The target was a peptidoglycan binding-like domain-containing protein from Bacilli.

Target sequence: MKSEVIKKEPLFKNNGDPIIKAIQKTLNSRYNAKLDVDGLYKTKMKTALIKGLQTELNKQFKVGLDVDGKWGTKTKAAVRNVRKGTKGNITYIVQAMLYIKAYNPKGVDGHFGDGTESAVRAFQRANRLDVDGIVGKTTFAKLFGS

Starting binder sequence: MKKKKEFLSLVDSFLSKIDEVKSEDALMKMMNRVDNEFDKVIGEDDDPEAAAAYEEAMLKFAKKMERLEKQ

The two are predicted to dock like this:
């Protein structure tokens, strides 16, 4: 009689994920993302993360990207390696996307430490990438392009 | 055993082969190697020759990515 299909819902549907809330606040403050601070991952949040990345690439490397929130060819080409010891806003954005994809970096703080390296290795393994703990162009593409 | 010399040789090889690359996946793997070898050279100090070679590789990579996307 009952034939309901059980769909997998976002983990913190009713109360929102406190870490996602913190990320939303940061994206609003740093990049004027105008996200609802509800702790729920939605399409607008991925767009905001990509816009943040494009903003940082322009600022740090003068690459002249359109800040359009699209994972396009110019954005794919402009990313630089992020690895253990790297600090800054691009590391923050990588950690945020790792967390969103359920690869807990043990902090979303802009400091690429052991927890982030472990999360990157796990993500790389799951996506059949070279497991080197370095977020290079192929790992960026899997994080942001899917 | 100089990491700079190894990197510059890798960039020369990359530039000589890039026009023949036919897939985005192959191109991305080639550029990942260039990126990783550049990291080993840069360390704590600037190296203008290595930086210039890296920027040339990045430019050619970006243009090739665009060409592959259109095909």
């Amino acid at each position: 009689m009952k034939s309901e299909v059980i769909k997998k819902e976002p983990l913190f549907k009713n109360n929102g994920d406190p870490i996602i809330k913190a990320i939303q606040k940061t994206l609003n403050s740093r990049y004027n993302a105008k996200l609802d601070v509800d702790g729920l991952y939605k399409t607008k949040m991925k767009t905001a993360l990509i816009k943040g990345l494009q903003t940082e690439l322009n600022k740090q490397f003068k690459v002249g990207l359109d800040v359009d929130g699209k994972w396009g060819t110019k954005t794919k080409a402009a990313v630089r390696n992020v690895r253990k010891g790297t600090k800054g806003n691009i590391t923050y954005i990588v950690q945020a996307m790792l967390y969103i994809k359920a690869y807990n970096p043990k902090g979303v703080d802009g400091h690429f430490g052991d927890g982030t390296e472990s999360a990157v290795r796990a993500f790389q393994r799951a996506n059949r990438l070279d497991v080197d703990g370095i977020v290079g162009k192929t790992t960026f593409a899997k994080l942001f392009g899917s | 055993m100089k990491k700079k010399k190894e990197f510059l040789s890798l960039v020369d090889s990359f530039l000589s082969k890039i026009d023949e690359v036919k897939s985005e996946d192959a191109l991305m793997k080639m550029m990942n190697r260039v990126d990783n070898e550049f990291d080993k050279v840069i360390g704590e100090d600037d190296d203008p020759e290595a930086a210039a070679a890296y920027e040339e590789a990045m430019l050619k990579f970006a243009k090739k990515m665009e060409r592959l996307e259109k095909q």

All structures here were generated by a model, and every effect on binding was predicted from them rather than measured.

Trial 1 changed the binder's D to E at position 35, A to E at 52 and M to R at 58. D35 had formed a salt bridge with target K137, M58 had packed against target A78, R80 and K137, and A52 had no steady contact. The variant was predicted to be strongly affinity-lowering, and the starting design remained the incumbent. No reliable pose emerged. Arginine beside R80 and K137 may have been repelled, though the replacements could not be separated.

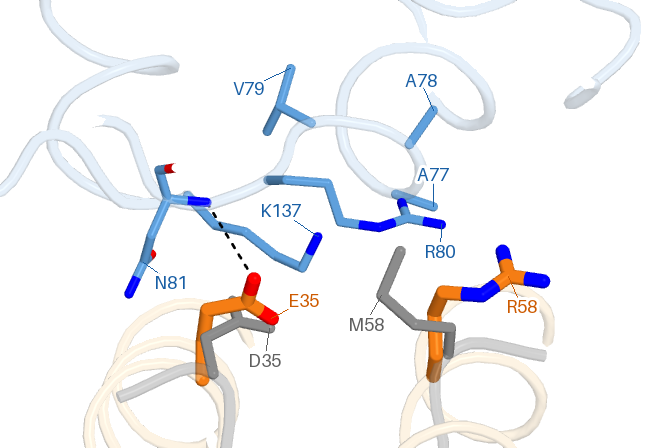
Binder replacements M58R and D35E near target A78, R80 and K137, with old side chains gray, new ones orange and target residues blue. These views use one predicted model apiece and draw its polar contacts as dashes; the description keeps to bonds found in a majority of the models.

Trial 2 changed D to W at position 39, F to W at 61 and E to Q at 69. On the target, D39 had hydrogen-bonded to N81 and paired with R83, F61 had rested on A77 and K137, and E69 had hydrogen-bonded to T73. By prediction, this binder may well bind far less avidly than the incumbent. It could not be placed with confidence. Tryptophan cannot reproduce aspartate's charge pairing, and the larger rings may not have fitted.

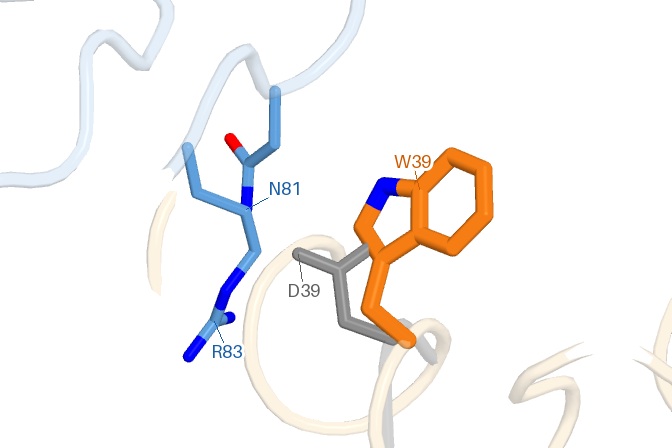
D39W, overlaid on the earlier pose, beside target N81 and R83.

Trial 3 changed M to H at position 28 and F to L at 61. Both old residues had packed against target K137, and F61 also against A77. The model suggested affinity far lower than before, and offered no dependable pose. A polar ring and a smaller side chain may have covered the lysine's hydrocarbon stem poorly.

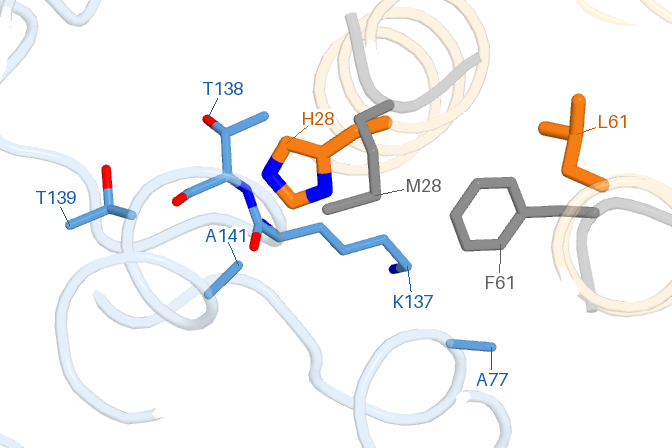
M28H and F61L, overlaid on the earlier pose, near target A77, K137 and T138.

Trial 4 changed M to L at positions 28 and 65, which had lain against target K137 and K76 respectively. This yielded a binder predicted to grip much more firmly, and it became the incumbent. L65 packed on both T73 and K76, while L28 only grazed K137, T138 and A141. Binder E24 gained packing on K76 and N32 on T138, although E55 and M58 lost contacts with target R80, and M58 with A78. Leucine favors helices and is less flexible than methionine, which may have steadied the binding face.

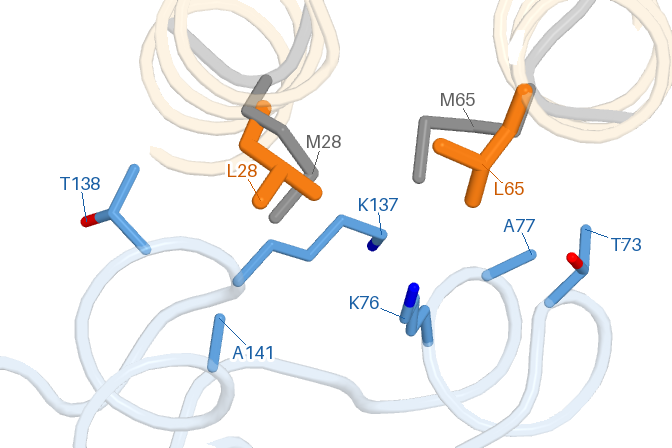
M65L and M28L near target T73, K76, K137, T138 and A141.

Trial 5 changed N to Y at position 32, N to S at 36 and F to E at 61. N32 had hydrogen-bonded to the backbone of target K137 and packed on T138, N36 had bonded to target N81 and D132, and F61 had covered target A77 and K137. The variant was predicted to be sharply affinity-lowering, with no credible pose. Tyrosine may have been too large so near the target backbone, serine too short, or glutamate ill-suited to a hydrophobic site.

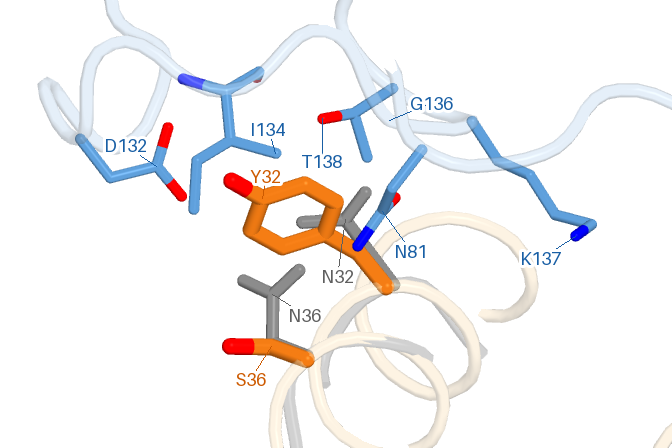
N32Y and N36S, overlaid on the earlier pose, near target N81, D132, K137 and T138.

Trial 6 changed E to I at position 24, D to E at 35 and L to M at 65. E24 and D35 had formed salt bridges with target K76 and K137 respectively, and L65 had packed on target T73 and K76. The binder was expected to bind far less avidly. E35 and M65 kept the old contacts, but I24 merely brushed T73 and K76. Losing the charge pair at K76 may have contributed, as may the return to methionine.

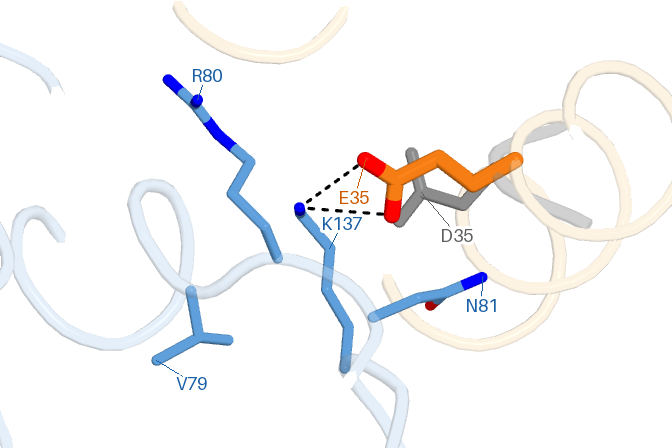
D35E near target R80, N81 and K137.

Trial 7 changed L to F at position 28 and K to L at 29. L28 had lightly touched target K137, T138 and A141, and K29 had grazed T138. The model left affinity about where it was, and the incumbent stayed. F28 packed on K137, L29 made no steady contact, and binder M58 gained target V63, A77 and A78. However, binder E24 lost K76, and N32 lost its backbone hydrogen bond. The gains and losses may have cancelled.

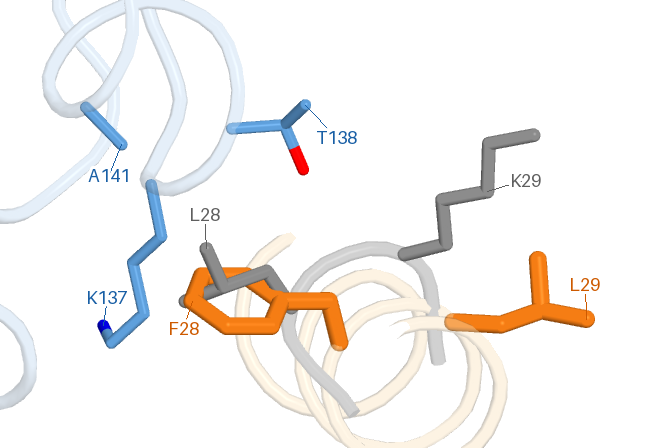
L28F and K29L near target K137, T138 and A141.

Trial 8 changed M to Q at position 1 and F to Y at 38, neither of which had steadily touched the target. The resulting binder was predicted to grip more firmly and became the incumbent. Q1 made no lasting contact, and Y38 just reached target R80. A hydroxyl could suit that polar edge, but so faint a contact did little to explain the gain.

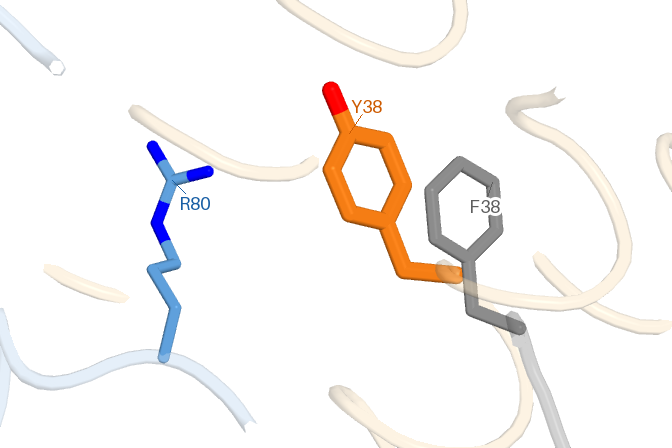
F38Y beside target R80.

Trial 9 changed A to S at position 62 and L to Y at 65. A62 had skimmed target T73, K74 and A77, and L65 had packed on T73 and K76. The pair was predicted to be strongly affinity-lowering. S62 still skimmed K74 and A77, and Y65 kept leucine's partners. Binder L28 settled onto target K137 and T138, while E24 stopped packing on K76. The ring may have crowded the K76 site, and serine may have weakened the helix.

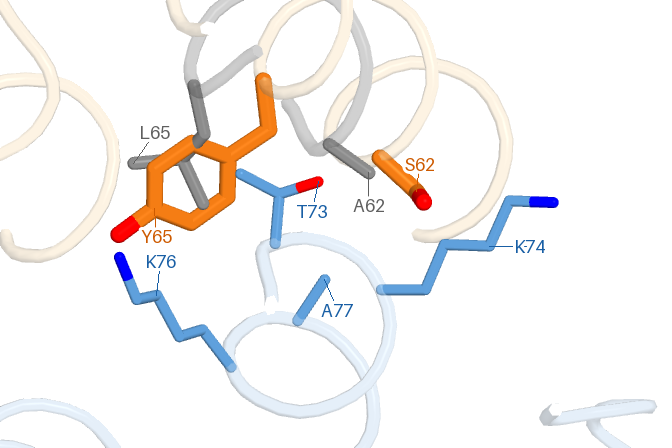
L65Y and A62S near target T73, K74, K76 and A77.

Trial 10 changed E to N at position 55 and E to L at 66. In the incumbent, E55 had formed a salt bridge with target R80, and E66 had only brushed target T73. By prediction, the variant may well bind less avidly. N55 hardly reached R80, and L66 touched T73 no more than before. Removing negative charge opposite a basic surface was the likely cost.

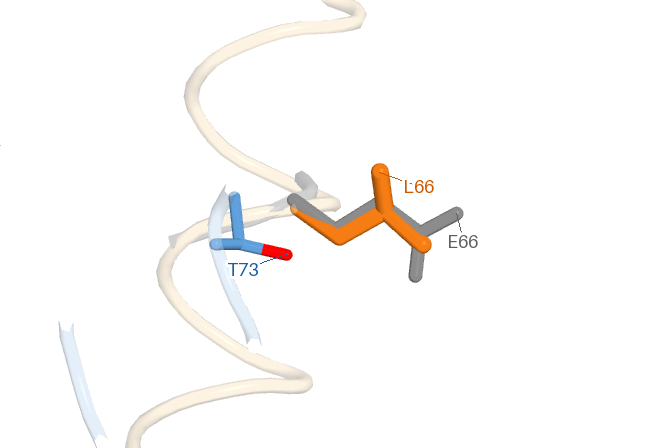
E66L beside target T73.

Trial 11 changed M to Q at position 31 and Y to W at 54. M31 had packed on target A77 and K137, while Y54 had lain against target R80 and hydrogen-bonded to R80 and K137. The model suggested lower affinity than before. Q31 retained only K137, and W54 kept the packing without the hydrogen bonds. Binder E69 lost target T73 and K76, although K29, N36 and F61 gained contacts. The tyrosine hydroxyl or the nonpolar cover over A77 was probably missed.

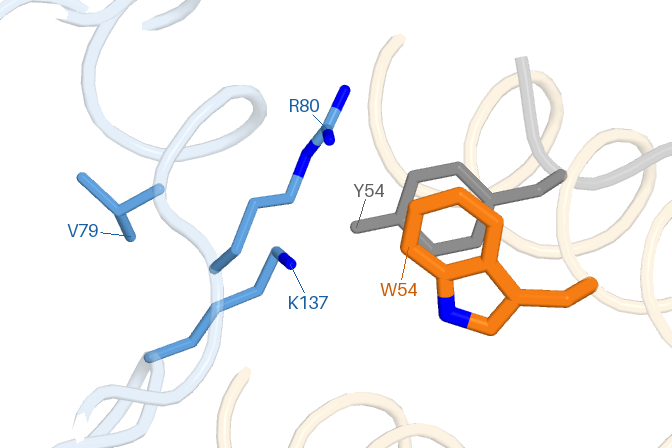
Y54W near target V79, R80 and K137.

Trial 12 changed L to M at position 28 and L to F at 65. L28 had grazed target K137, T138 and A141, and L65 had rested on target T73 and K76. This gave a binder predicted to grip far less firmly. M28 packed on K137 and T138, and F65 kept the old partners, but binder E24 lost both its packing and its salt bridge with K76. As with tyrosine, a ring at 65 may have disturbed that site, though M28 could share the blame.

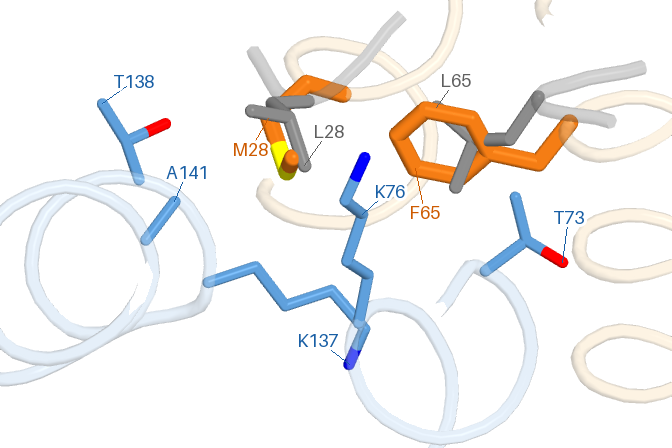
L65F and L28M near target T73, K76, K137 and T138.

Trial 13 changed L to M at position 28 and M to R at 58. L28 had touched target K137, T138 and A141 lightly, and M58 had packed on K137. The variant was predicted to be markedly affinity-lowering. M28 packed on K137 and T138, while R58 turned to target V63 and A77. Binder F61 gained A77 and K137, but M31 lost A77, N32 its backbone bond and Y54 its bond to target R80. As suspected in trial 1, positive charge near K137 may have unsettled the interface.

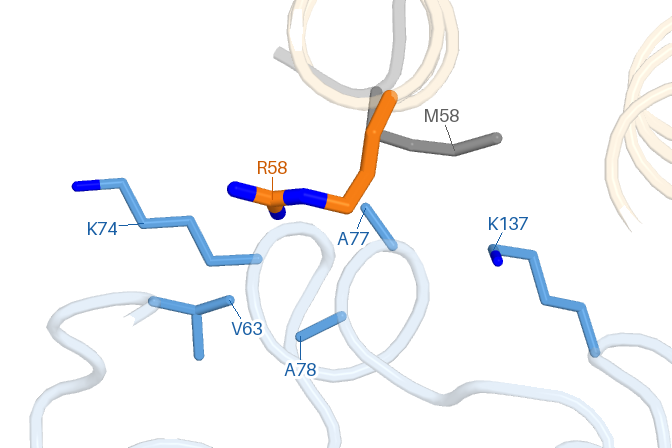
M58R near target V63, A77 and K137.

Trial 14 changed L to I at position 28 and M to I at 31. L28 had skimmed target K137, T138 and A141, and M31 had covered A77 and K137. The binder was expected to bind much less avidly, and its pose was uncertain. Isoleucine branches next to the backbone, which may have strained this helical turn or spoiled its fit.

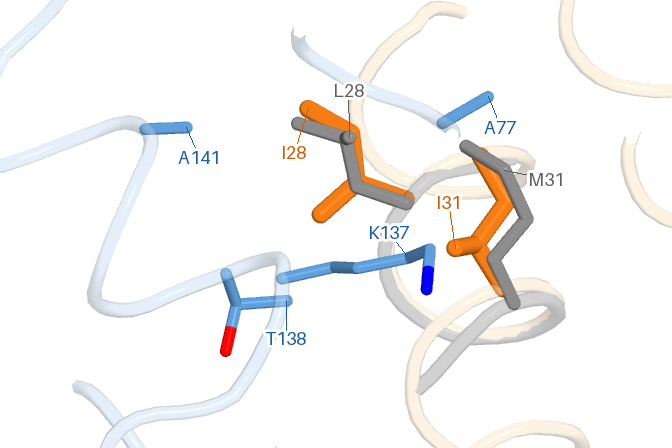
M31I and L28I, overlaid on the earlier pose, near target A77, K137 and T138.

Trial 15 changed N to D at position 32, D to S at 45 and K to R at 64. N32 had hydrogen-bonded to the backbone of target K137 and packed on T138, while the others had no steady contact. The model suggested higher affinity than before, and the variant became the incumbent. D32 packed on G136, K137 and T138, bonding to the backbone of the latter two and to the T138 side chain. Binder L28 also gained packing on T138. A carboxylate suits the free backbone NH groups at the start of a helix, making D32 the likeliest contributor, though it was not tested alone. S45 and R64 stayed off the interface.

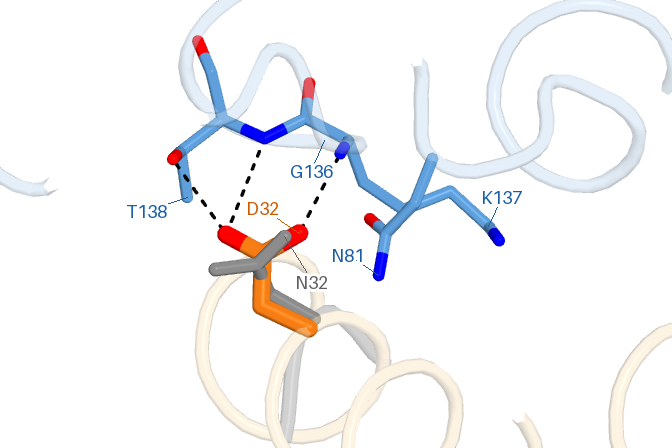
N32D beside target G136, K137 and T138.

Trial 16 changed E to K at position 24, D to A at 32 and E to K at 66. E24 had paired with target K76, D32 had bonded to target K137 and T138, and E66 had packed on target T73. This yielded a binder predicted to grip far less firmly, with no trustworthy pose. Alanine cannot make aspartate's side-chain hydrogen bonds, and the new lysines probably repelled the basic surface.

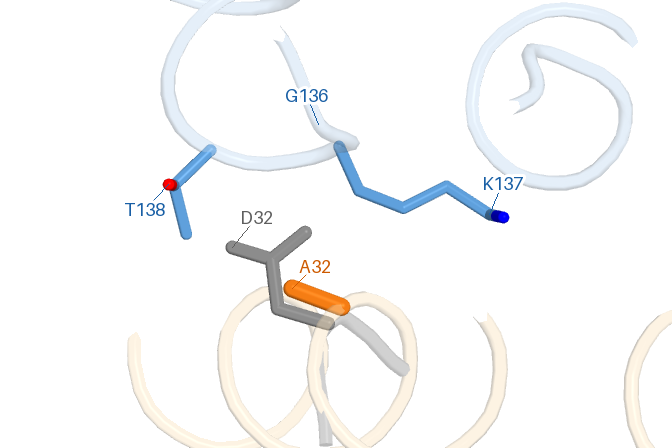
D32A, overlaid on the earlier pose, beside target G136, K137 and T138.

The best design was the incumbent from trial 15, with a confidently modelled interface and far stronger predicted binding than the start. It carried Q1, L28, D32, Y38, S45, R64 and L65.

Final binder sequence: QKKKKEFLSLVDSFLSKIDEVKSEDALLKMMDRVDNEYDKVIGESDDPEAAAAYEEAMLKFAKRLERLEKQ

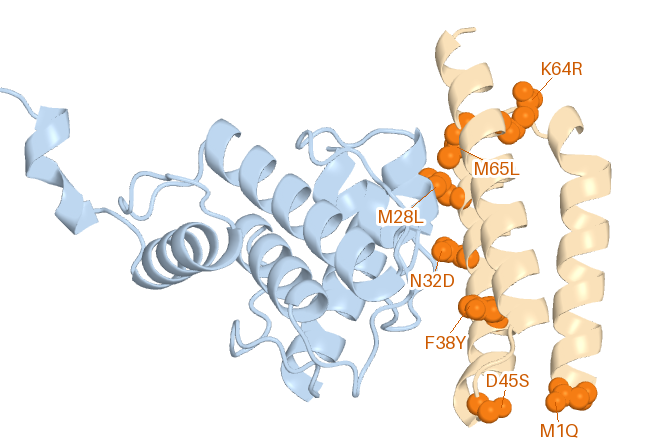
The final complex, with the target pale blue, the binder pale orange and side chains that differ from the start as orange spheres.

The predictions favored a binder that met this basic surface with acidic residues around a nonpolar center. Binder D32 capped the target helix at K137 and T138, while D35 paired with target K137, D39 with R83, and E24 and E69 with K76. Binder N36 and D39 supplied hydrogen bonds to target N81, and Y54 to R80 and K137. The preferred nonpolar residues were L28, M31 and M58 around target K137, and L65 on target T73 and K76. Since replacements always came in groups, the warnings are tentative, but the predictions argued against positive charge at binder positions 24, 58 and 66, rings at 65, isoleucine at 28 and 31, replacing F61, and giving up the hydrogen bonds at 32 and 54.